Client: What is the target, and how does the starting design sit on it?

Consultant: The target is a head-tail adaptor protein from an unclassified Leifsonia, possibly a single domain: MDATWLRSPEEPTWDRGGQTVYRVRLWARPPEPYTGWNLDDWEVTATAVTEVIAWAEQEAARLRGGRCEVFVQATDHGTLRDGTLAEQVHHIRVYGEPADTAATETVLTFRTE

The starting antibody Fv is: VH: EVQLVESGGGLVQPGGSLRLSCAASGLTFDLYNMRWVRQAPGKGLEWVSLINYQGDTYYADSVKGRFIISRHNSKNILYLQMNSLRAEDTAVYFCARVGNYFTFDVWGQGTAVTVSA VL: DIQLTQSPSFLSASVGDRVTITCRASQGIDDDLAWYQQKPGRAPKLLIYAADNLASGVPSRFSGSGSGTVFTLTISSLQPEDFATYYCQQDYKGPVTFGQGTKLEIK

This is the structural model for those sequences.
């Protein structure tokens, strides 16, 4: 982990509102004789990511071999093939890892100029 | 919203074959384990088959060797190939998504299969 | 395989009644039991998961209890839309099995 103090930061767009939308994935082990993982998705709206993480860990603890991932939902605009403007939704992982780990990368994306 | 829609049911003679389809929408299909469940007329529910998101397959003893579950993840379609059909396979067939408590949290409306001479 | 036996198989009741349905497992299944409601010509709908947790969108008059081998589904004040067949289901150990069903009819 590297941290850099910003003496004169560039001015990004800041969200100062109360509620943010998160996606939470909960992973569980299936019963014998089955293998692999089972997952379930949740949409969670909260004022702080720490609340979402606490809830996600609590829910995972109730599951067989439970694991969780937390994503922040980010929205931008894109152009469809027909040229119309469309809203695009992205999910940025901010906590946890995929339980199966196969072919999965942790991507940390920050706003860049 | 998540939706599952079955198709491909019909009337077939004993020994025949039929392929059921389950079209999924409103979910990231390739991350979910999927199941087939059937219900004979006037009877209860019976699990038929499971495919996990990695492609491993499992079958009830009553259909093992005759039925083949598969999935086409890019098309969001679950399949059930039914071969060597018997009268006791007559049922409404449902596809269902498996939730974390290994419950069937989303069901299709079912497709009817009748096996008679 | 784990067998689930429901009692009663048939139940006749009036709107406003309190109704209880029992599911018994042939061996211990911890709290790995679900309840489903099925109306004629329709797919089952999940009501209760993990023995006592209410599924999203299910009215609070439904509740579940039990652990180990004996489980109950309770409807605290029966409504007209509650006339249906109810199934319990376990996946504590494969294969998945269902109870034989309890048909709830209007009196």

Every structure and binding verdict here is a prediction, unsupported by experiment. Numbering is sequential along each chain; H: and L: mark the antibody's heavy and light chains, and target residues have no prefix.

The heavy chain makes most contacts. CDR-H2 lies along the target loop from Tyr34 to Trp37, while CDR-H1 meets Asn38 and Leu39. In CDR-H3, H:Asn100 hydrogen-bonds to Asn38 and nearby backbone, and H:Phe102 rests against Pro30 and Pro31. Each step is compared with the template, the best design so far.

Client: What happens with H:Y53R/H:Y58S/H:F102L/L:Y92D?

Consultant: It ranks far worse, and the model cannot place it reliably. In the template, H:Tyr53 contacts Trp37 and Asp100, H:Tyr58 meets Tyr34, H:Phe102 covers the prolines, and L:Tyr92 in CDR-L3 grazes Pro31. Losing so much aromatic surface may explain it, but no single mutation can be blamed.

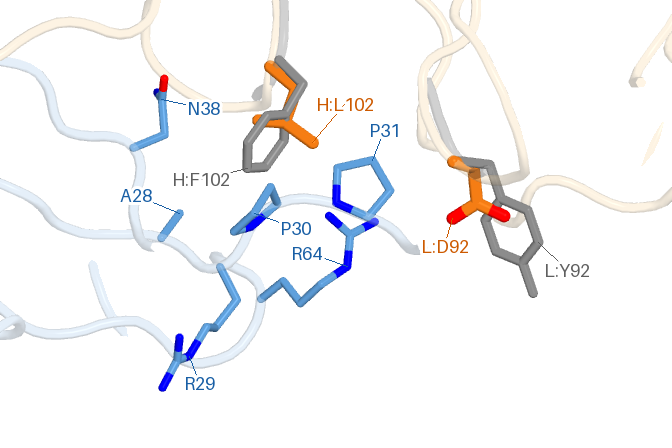
H:F102L and L:Y92D, overlaid on the template's pose near Pro30, Pro31 and Arg64, with old side chains gray, new ones orange and target residues blue. In every panel, a dashed line is a polar contact in that particular model; the description keeps to bonds found in a majority of the models.

Client: And H:Q54E alone?

Consultant: It is predicted to be tolerated, with no real change. Either side chain at this CDR-H2 position only brushes Gly36, so the added charge probably has little to act on.

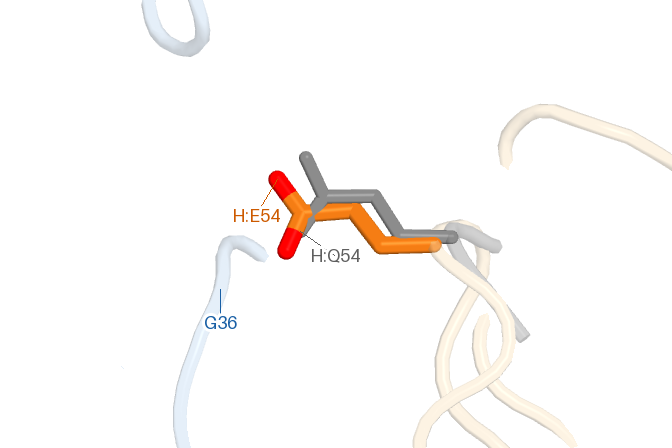
H:Q54E beside Gly36.

Client: How about H:Y58H/H:V98Y/H:N100Y/L:K93N?

Consultant: The model finds it much less likely to bind, with no dependable pose. Bulky rings may crowd CDR-H3, where H:Val98 and H:Asn100 hydrogen-bonded to Asn38. The Tyr34 contact of H:Tyr58 is also at risk, whereas L:Lys93 was peripheral.

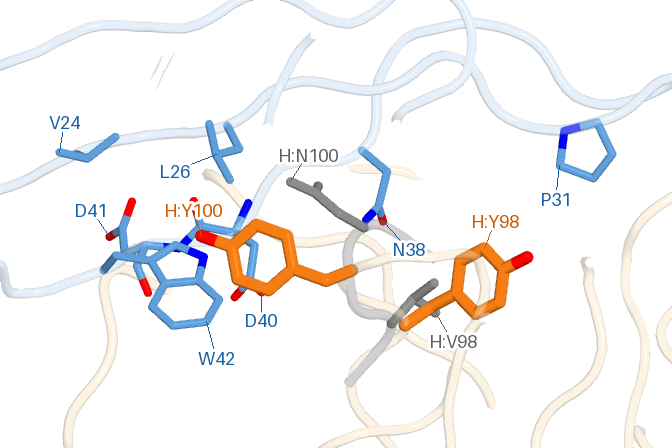
H:N100Y and H:V98Y, overlaid on the template's pose near Leu26, Asn38 and Asp40.

Client: What does H:Y53K/H:R97Y/H:G99L/H:F102Y do?

Consultant: It is predicted to be severely damaging, and its placement is uncertain. H:Gly99 brings its backbone up to Asn38, perhaps leaving no room for leucine. H:Arg97 had no stable contact, but the rings meeting Trp37 and the prolines change too, so the cause is unresolved.

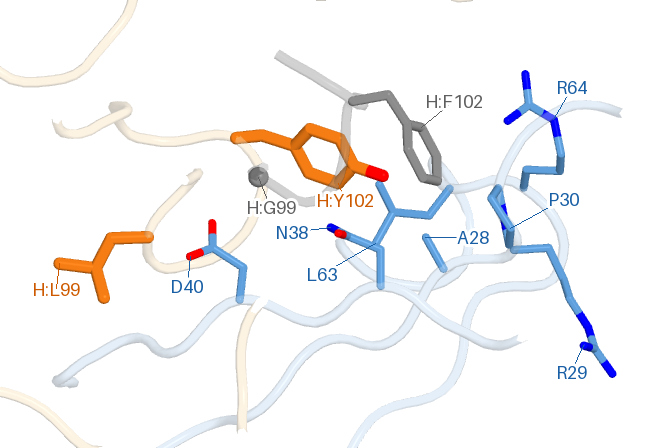
H:F102Y and H:G99L, overlaid on the template's pose near Pro30, Asn38 and Asp40.

Client: And H:D30S/H:Q54E?

Consultant: That ranks about level. Position H:30 in CDR-H1 stays clear of the target, and H:Glu54 now lies near the similarly charged Asp100 at no evident cost. The starting design remains the template.

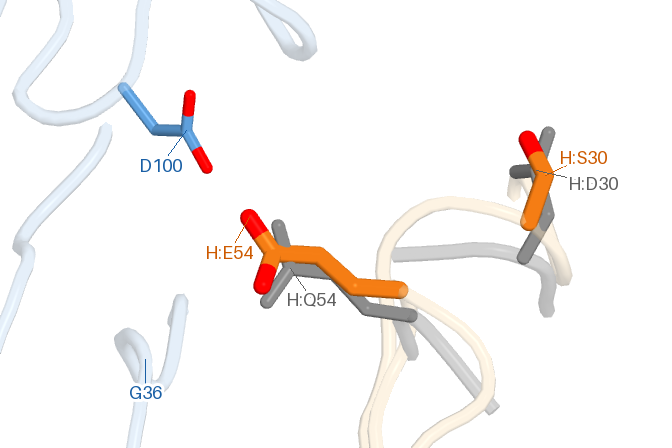
H:Q54E and H:D30S, with Gly36 and Asp100.

Client: What about H:N52F/L:A55Q?

Consultant: This ranks better and becomes the template. In CDR-H2, H:Asn52 hydrogen-bonded to the Thr35 backbone; phenylalanine instead nestles against Pro30 and Tyr34, and H:Phe102 also reaches Tyr34. That nonpolar cluster seems to outweigh lost hydrogen bonds, including H:Tyr58 to Thr35 and H:Asn100 to Asn38. Position L:55 in CDR-L2 makes no contact either way, though its contribution is not separated.

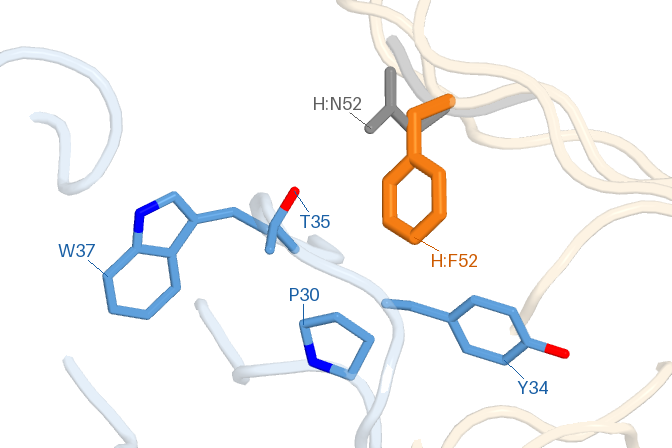
H:N52F among Pro30, Tyr34, Thr35 and Trp37.

Client: How does H:Y32M/H:Y58L/H:Y101F/H:F102V fare?

Consultant: It is far inferior by the score, without a trustworthy pose. H:Tyr32 lay against Leu39, H:Tyr101 against Leu63, and H:Tyr58 and H:Phe102 against Tyr34. The replacements are all hydrophobic, which suggests that shape or hydroxyl groups matter too.

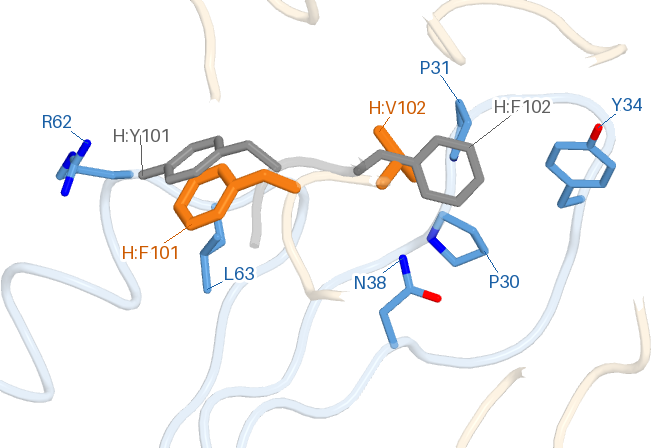
H:F102V and H:Y101F near Pro30, Pro31, Tyr34 and Leu63.

Client: And H:Q54R?

Consultant: The ranking hardly moves. Arginine forms a salt bridge with Asp100, which glutamine only skimmed. At an interface edge, the cost of displacing water and ordering a long side chain may cancel that attraction.

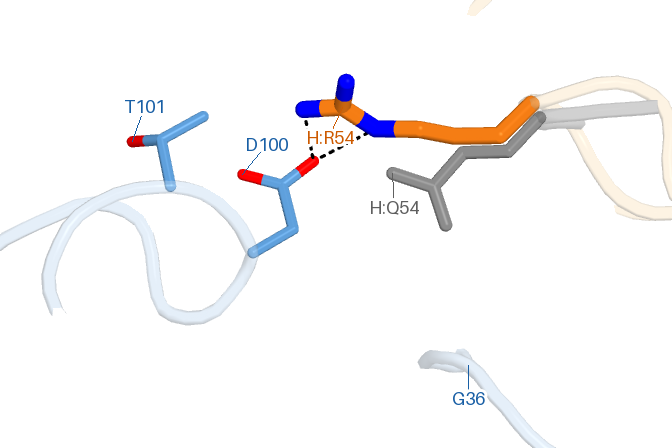
H:Q54R with Gly36, Asp100 and Thr101.

Client: What about H:Y58G/H:N100L?

Consultant: It is predicted to diminish binding. H:Leu100 keeps the asparagine's Leu63 contact and adds Leu26, Leu39 and Asp40. However, H:Gly58 scarcely reaches Tyr34, and H:Phe102 loses it as well. The aromatic cluster may be worth more than the new packing, or leucine may suit its partly polar surroundings poorly.

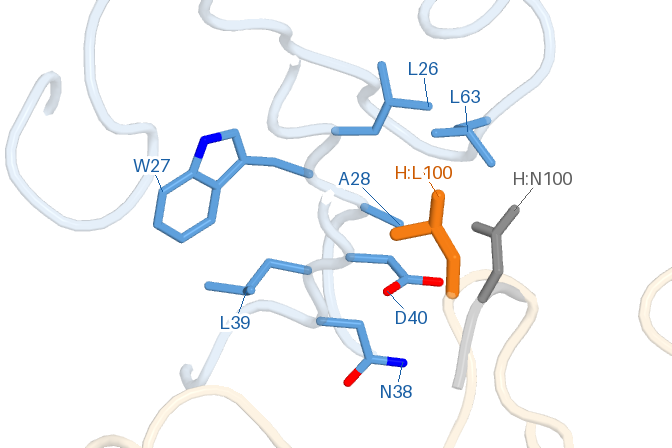
H:N100L near Leu26, Leu39, Asp40 and Leu63.

Client: What comes of H:D30S/H:Q54E/H:D56N/H:D105N?

Consultant: It is superior by the score, and all four mutations carry forward. In CDR-H3, H:Asp105 had no stable contact, whereas asparagine hydrogen-bonds to Asp40. H:Arg97 gains a salt bridge to Asp40, H:Tyr32 bonds to Asp41, and L:Tyr49 meets Trp42. Removing negative charge near this acidic strand plausibly helps, though that mutation is not isolated. H:Ser30 stays away from the target, while H:Glu54 and H:Asn56 touch its loop only lightly.

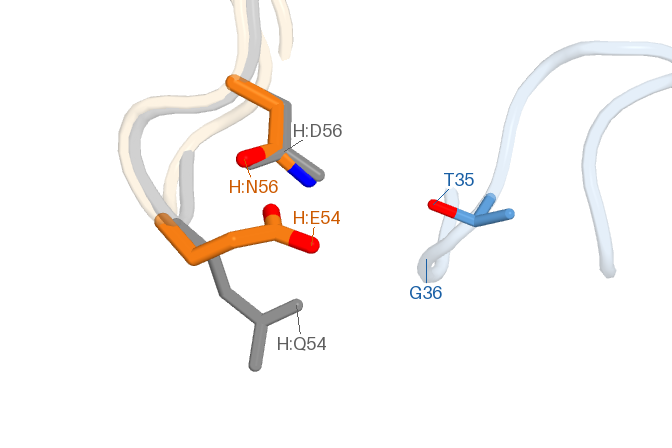
H:Q54E and H:D56N near Thr35 and Gly36, with the old binder overlaid on the new pose.

Client: And H:T28R/H:R97E/H:N100Y/H:F102M?

Consultant: This one ranks much worse. H:Glu97 replaces the salt bridge with a like charge beside Asp40, a probable penalty. H:Tyr100 reaches Trp42, but the backbone hydrogen bonds involving Leu26 and Asp40 disappear, as does the bond from H:Gly99 to Asn38. H:Met102 still covers the prolines, and H:Arg28 loses a faint contact with Glu105.

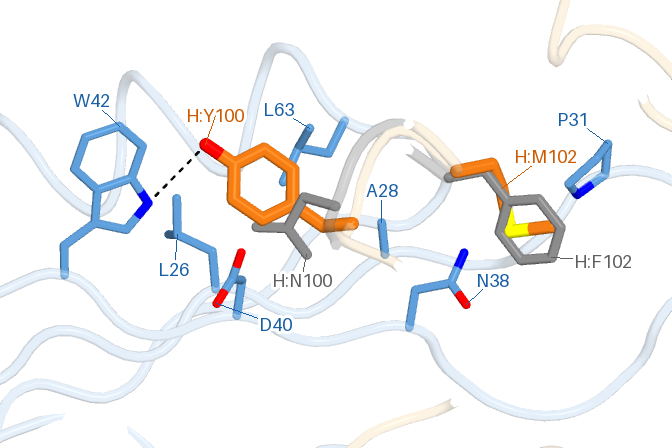
H:N100Y and H:F102M near Pro31, Asn38, Asp40 and Trp42.

Client: How about H:Y58Q/H:V98L/H:F102S/L:S56R?

Consultant: By the model it is far less likely to bind, and no convincing pose emerges. Polar side chains replace two rings around Tyr34, presumably weakening that cluster. H:Val98 against Asn38 and L:Ser56 at the edge of Trp42 both grow larger, which could also contribute.

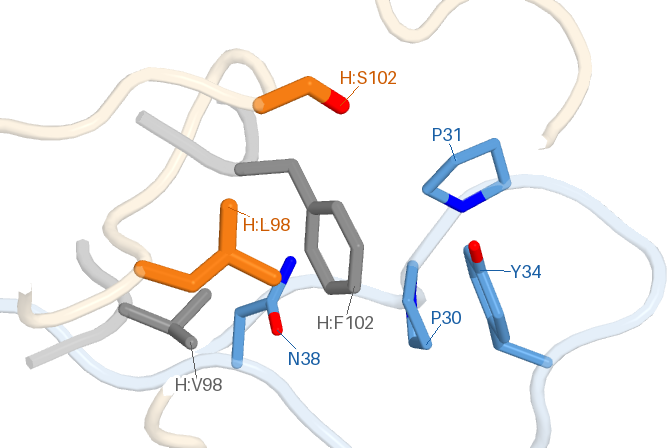
H:F102S and H:V98L near Pro30, Pro31, Tyr34 and Asn38.

Client: What does H:Y53L do?

Consultant: It is predicted to boost binding and gives a new template. Tyrosine lay against Trp37 and hydrogen-bonded to Asp100; leucine contacts Thr101 instead. Meanwhile H:Glu54 settles against Gly36 and bonds to the Trp37 backbone, and H:Asn56 bonds to the Thr35 backbone. The smaller side chain apparently lets CDR-H2 fit the target loop more closely.

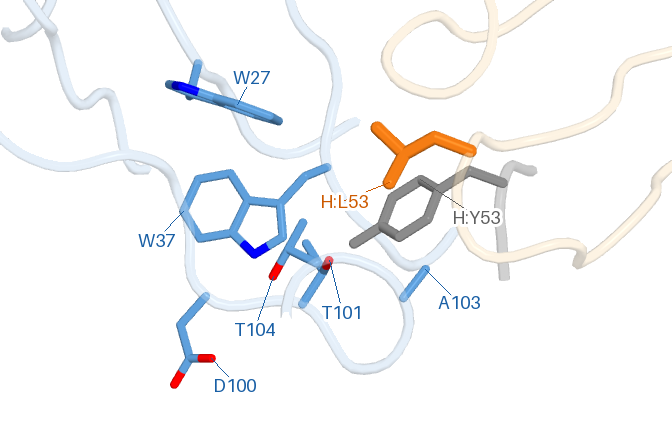
H:Y53L near Trp37, Asp100 and Thr101.

Client: And H:Y32D?

Consultant: That is inferior by the score. The CDR-H1 tyrosine lay across Leu39 and Asp41, hydrogen-bonding to the latter; aspartate merely grazes Leu39. H:Leu53 also loses Thr101, and H:Asn100 its bond to Trp42. A short, negative side chain seems a poor match for a leucine and an acidic strand.

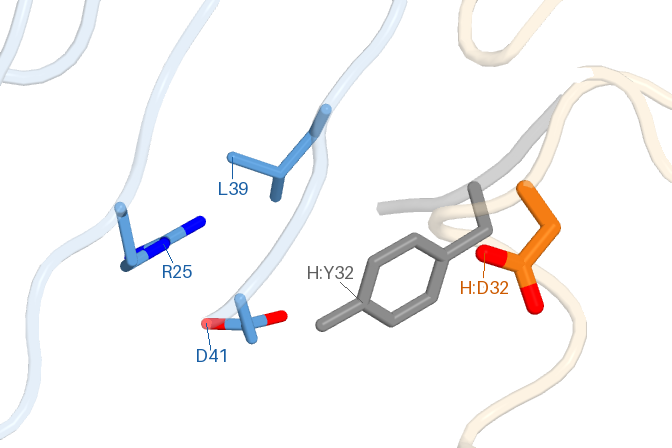
H:Y32D near Arg25, Leu39 and Asp41.

Client: What about H:F52N/H:L53Y/H:F102Y/L:V96T?

Consultant: The prediction is heavily damaging. The two reversions restore bonds to Thr35 and Asp100, but position H:52 leaves Pro30 and Tyr34, H:Leu50 loses Tyr34, and H:Glu54 loses its bond to Trp37. H:Tyr102 keeps the phenylalanine's partners, and position L:96 still just skims Tyr34. Undoing the CDR-H2 fit is a likely cause, although the other mutations may share it.

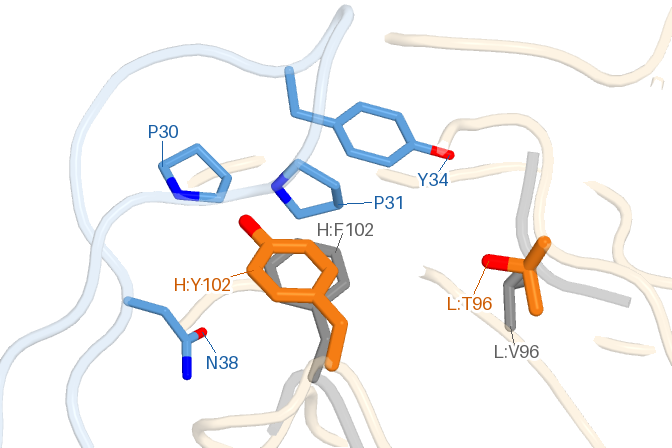
H:F102Y and L:V96T near Pro30, Pro31, Tyr34 and Asn38.

Client: And H:E54Q/H:Y58L/H:F102Y/L:G94T?

Consultant: It ranks far below the template and cannot be placed with confidence. L:Gly94 made a backbone hydrogen bond with Glu32, which branched threonine might strain. The mutations also alter two rings at Tyr34 and the glutamate bonded to Trp37, so their effects cannot be separated.

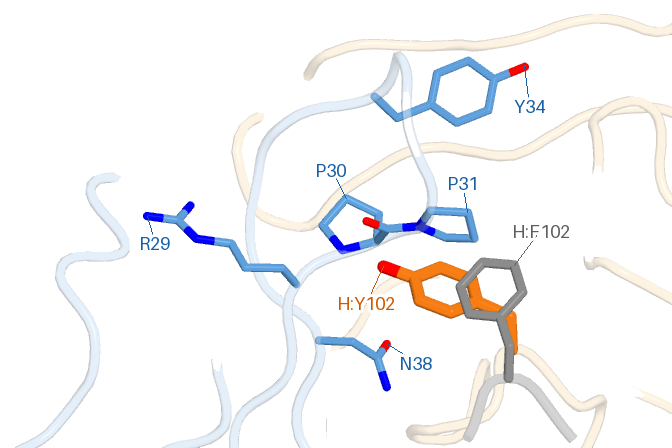
H:F102Y near Pro30, Pro31, Tyr34 and Asn38.

Client: Which design comes out best overall?

Consultant: The one carrying H:D30S/H:N52F/H:Y53L/H:Q54E/H:D56N/H:D105N/L:A55Q. It ranks far better than the start, although its predicted interface is only moderately confident: VH: EVQLVESGGGLVQPGGSLRLSCAASGLTFSLYNMRWVRQAPGKGLEWVSLIFLEGNTYYADSVKGRFIISRHNSKNILYLQMNSLRAEDTAVYFCARVGNYFTFNVWGQGTAVTVSA VL: DIQLTQSPSFLSASVGDRVTITCRASQGIDDDLAWYQQKPGRAPKLLIYAADNLQSGVPSRFSGSGSGTVFTLTISSLQPEDFATYYCQQDYKGPVTFGQGTKLEIK

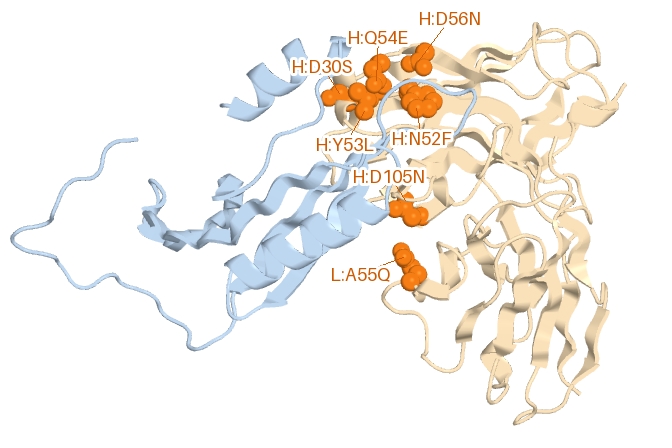
The final complex, with the target pale blue, the binder pale orange and side chains that differ from the start as orange spheres.

Client: So what does this target want from a binder?

Consultant: The predictions favor aromatic side chains around Pro30, Pro31 and Tyr34, supplied by H:Phe52, H:Tyr58 and H:Phe102. Every variant replacing H:Tyr58 or H:Phe102 ranks worse, though always with other mutations present. At H:53, leucine is preferred to tyrosine, apparently letting its neighbors hydrogen-bond to the Thr35 and Trp37 backbone.

Along Asn38 to Trp42, they favor H:Tyr32 over Leu39 and Asp41, with positive H:Arg97 and neutral H:Asn105 facing Asp40. Compact H:Val98, H:Gly99 and H:Asn100 appear to suit the close backbone contacts there, as L:Gly94 does at Glu32.

They discourage negative charge facing Asp40 and Asp41, extra bulk at H:98 to H:100, and stripping rings from around Tyr34. A salt bridge from H:54 to Asp100 brings no predicted gain by itself.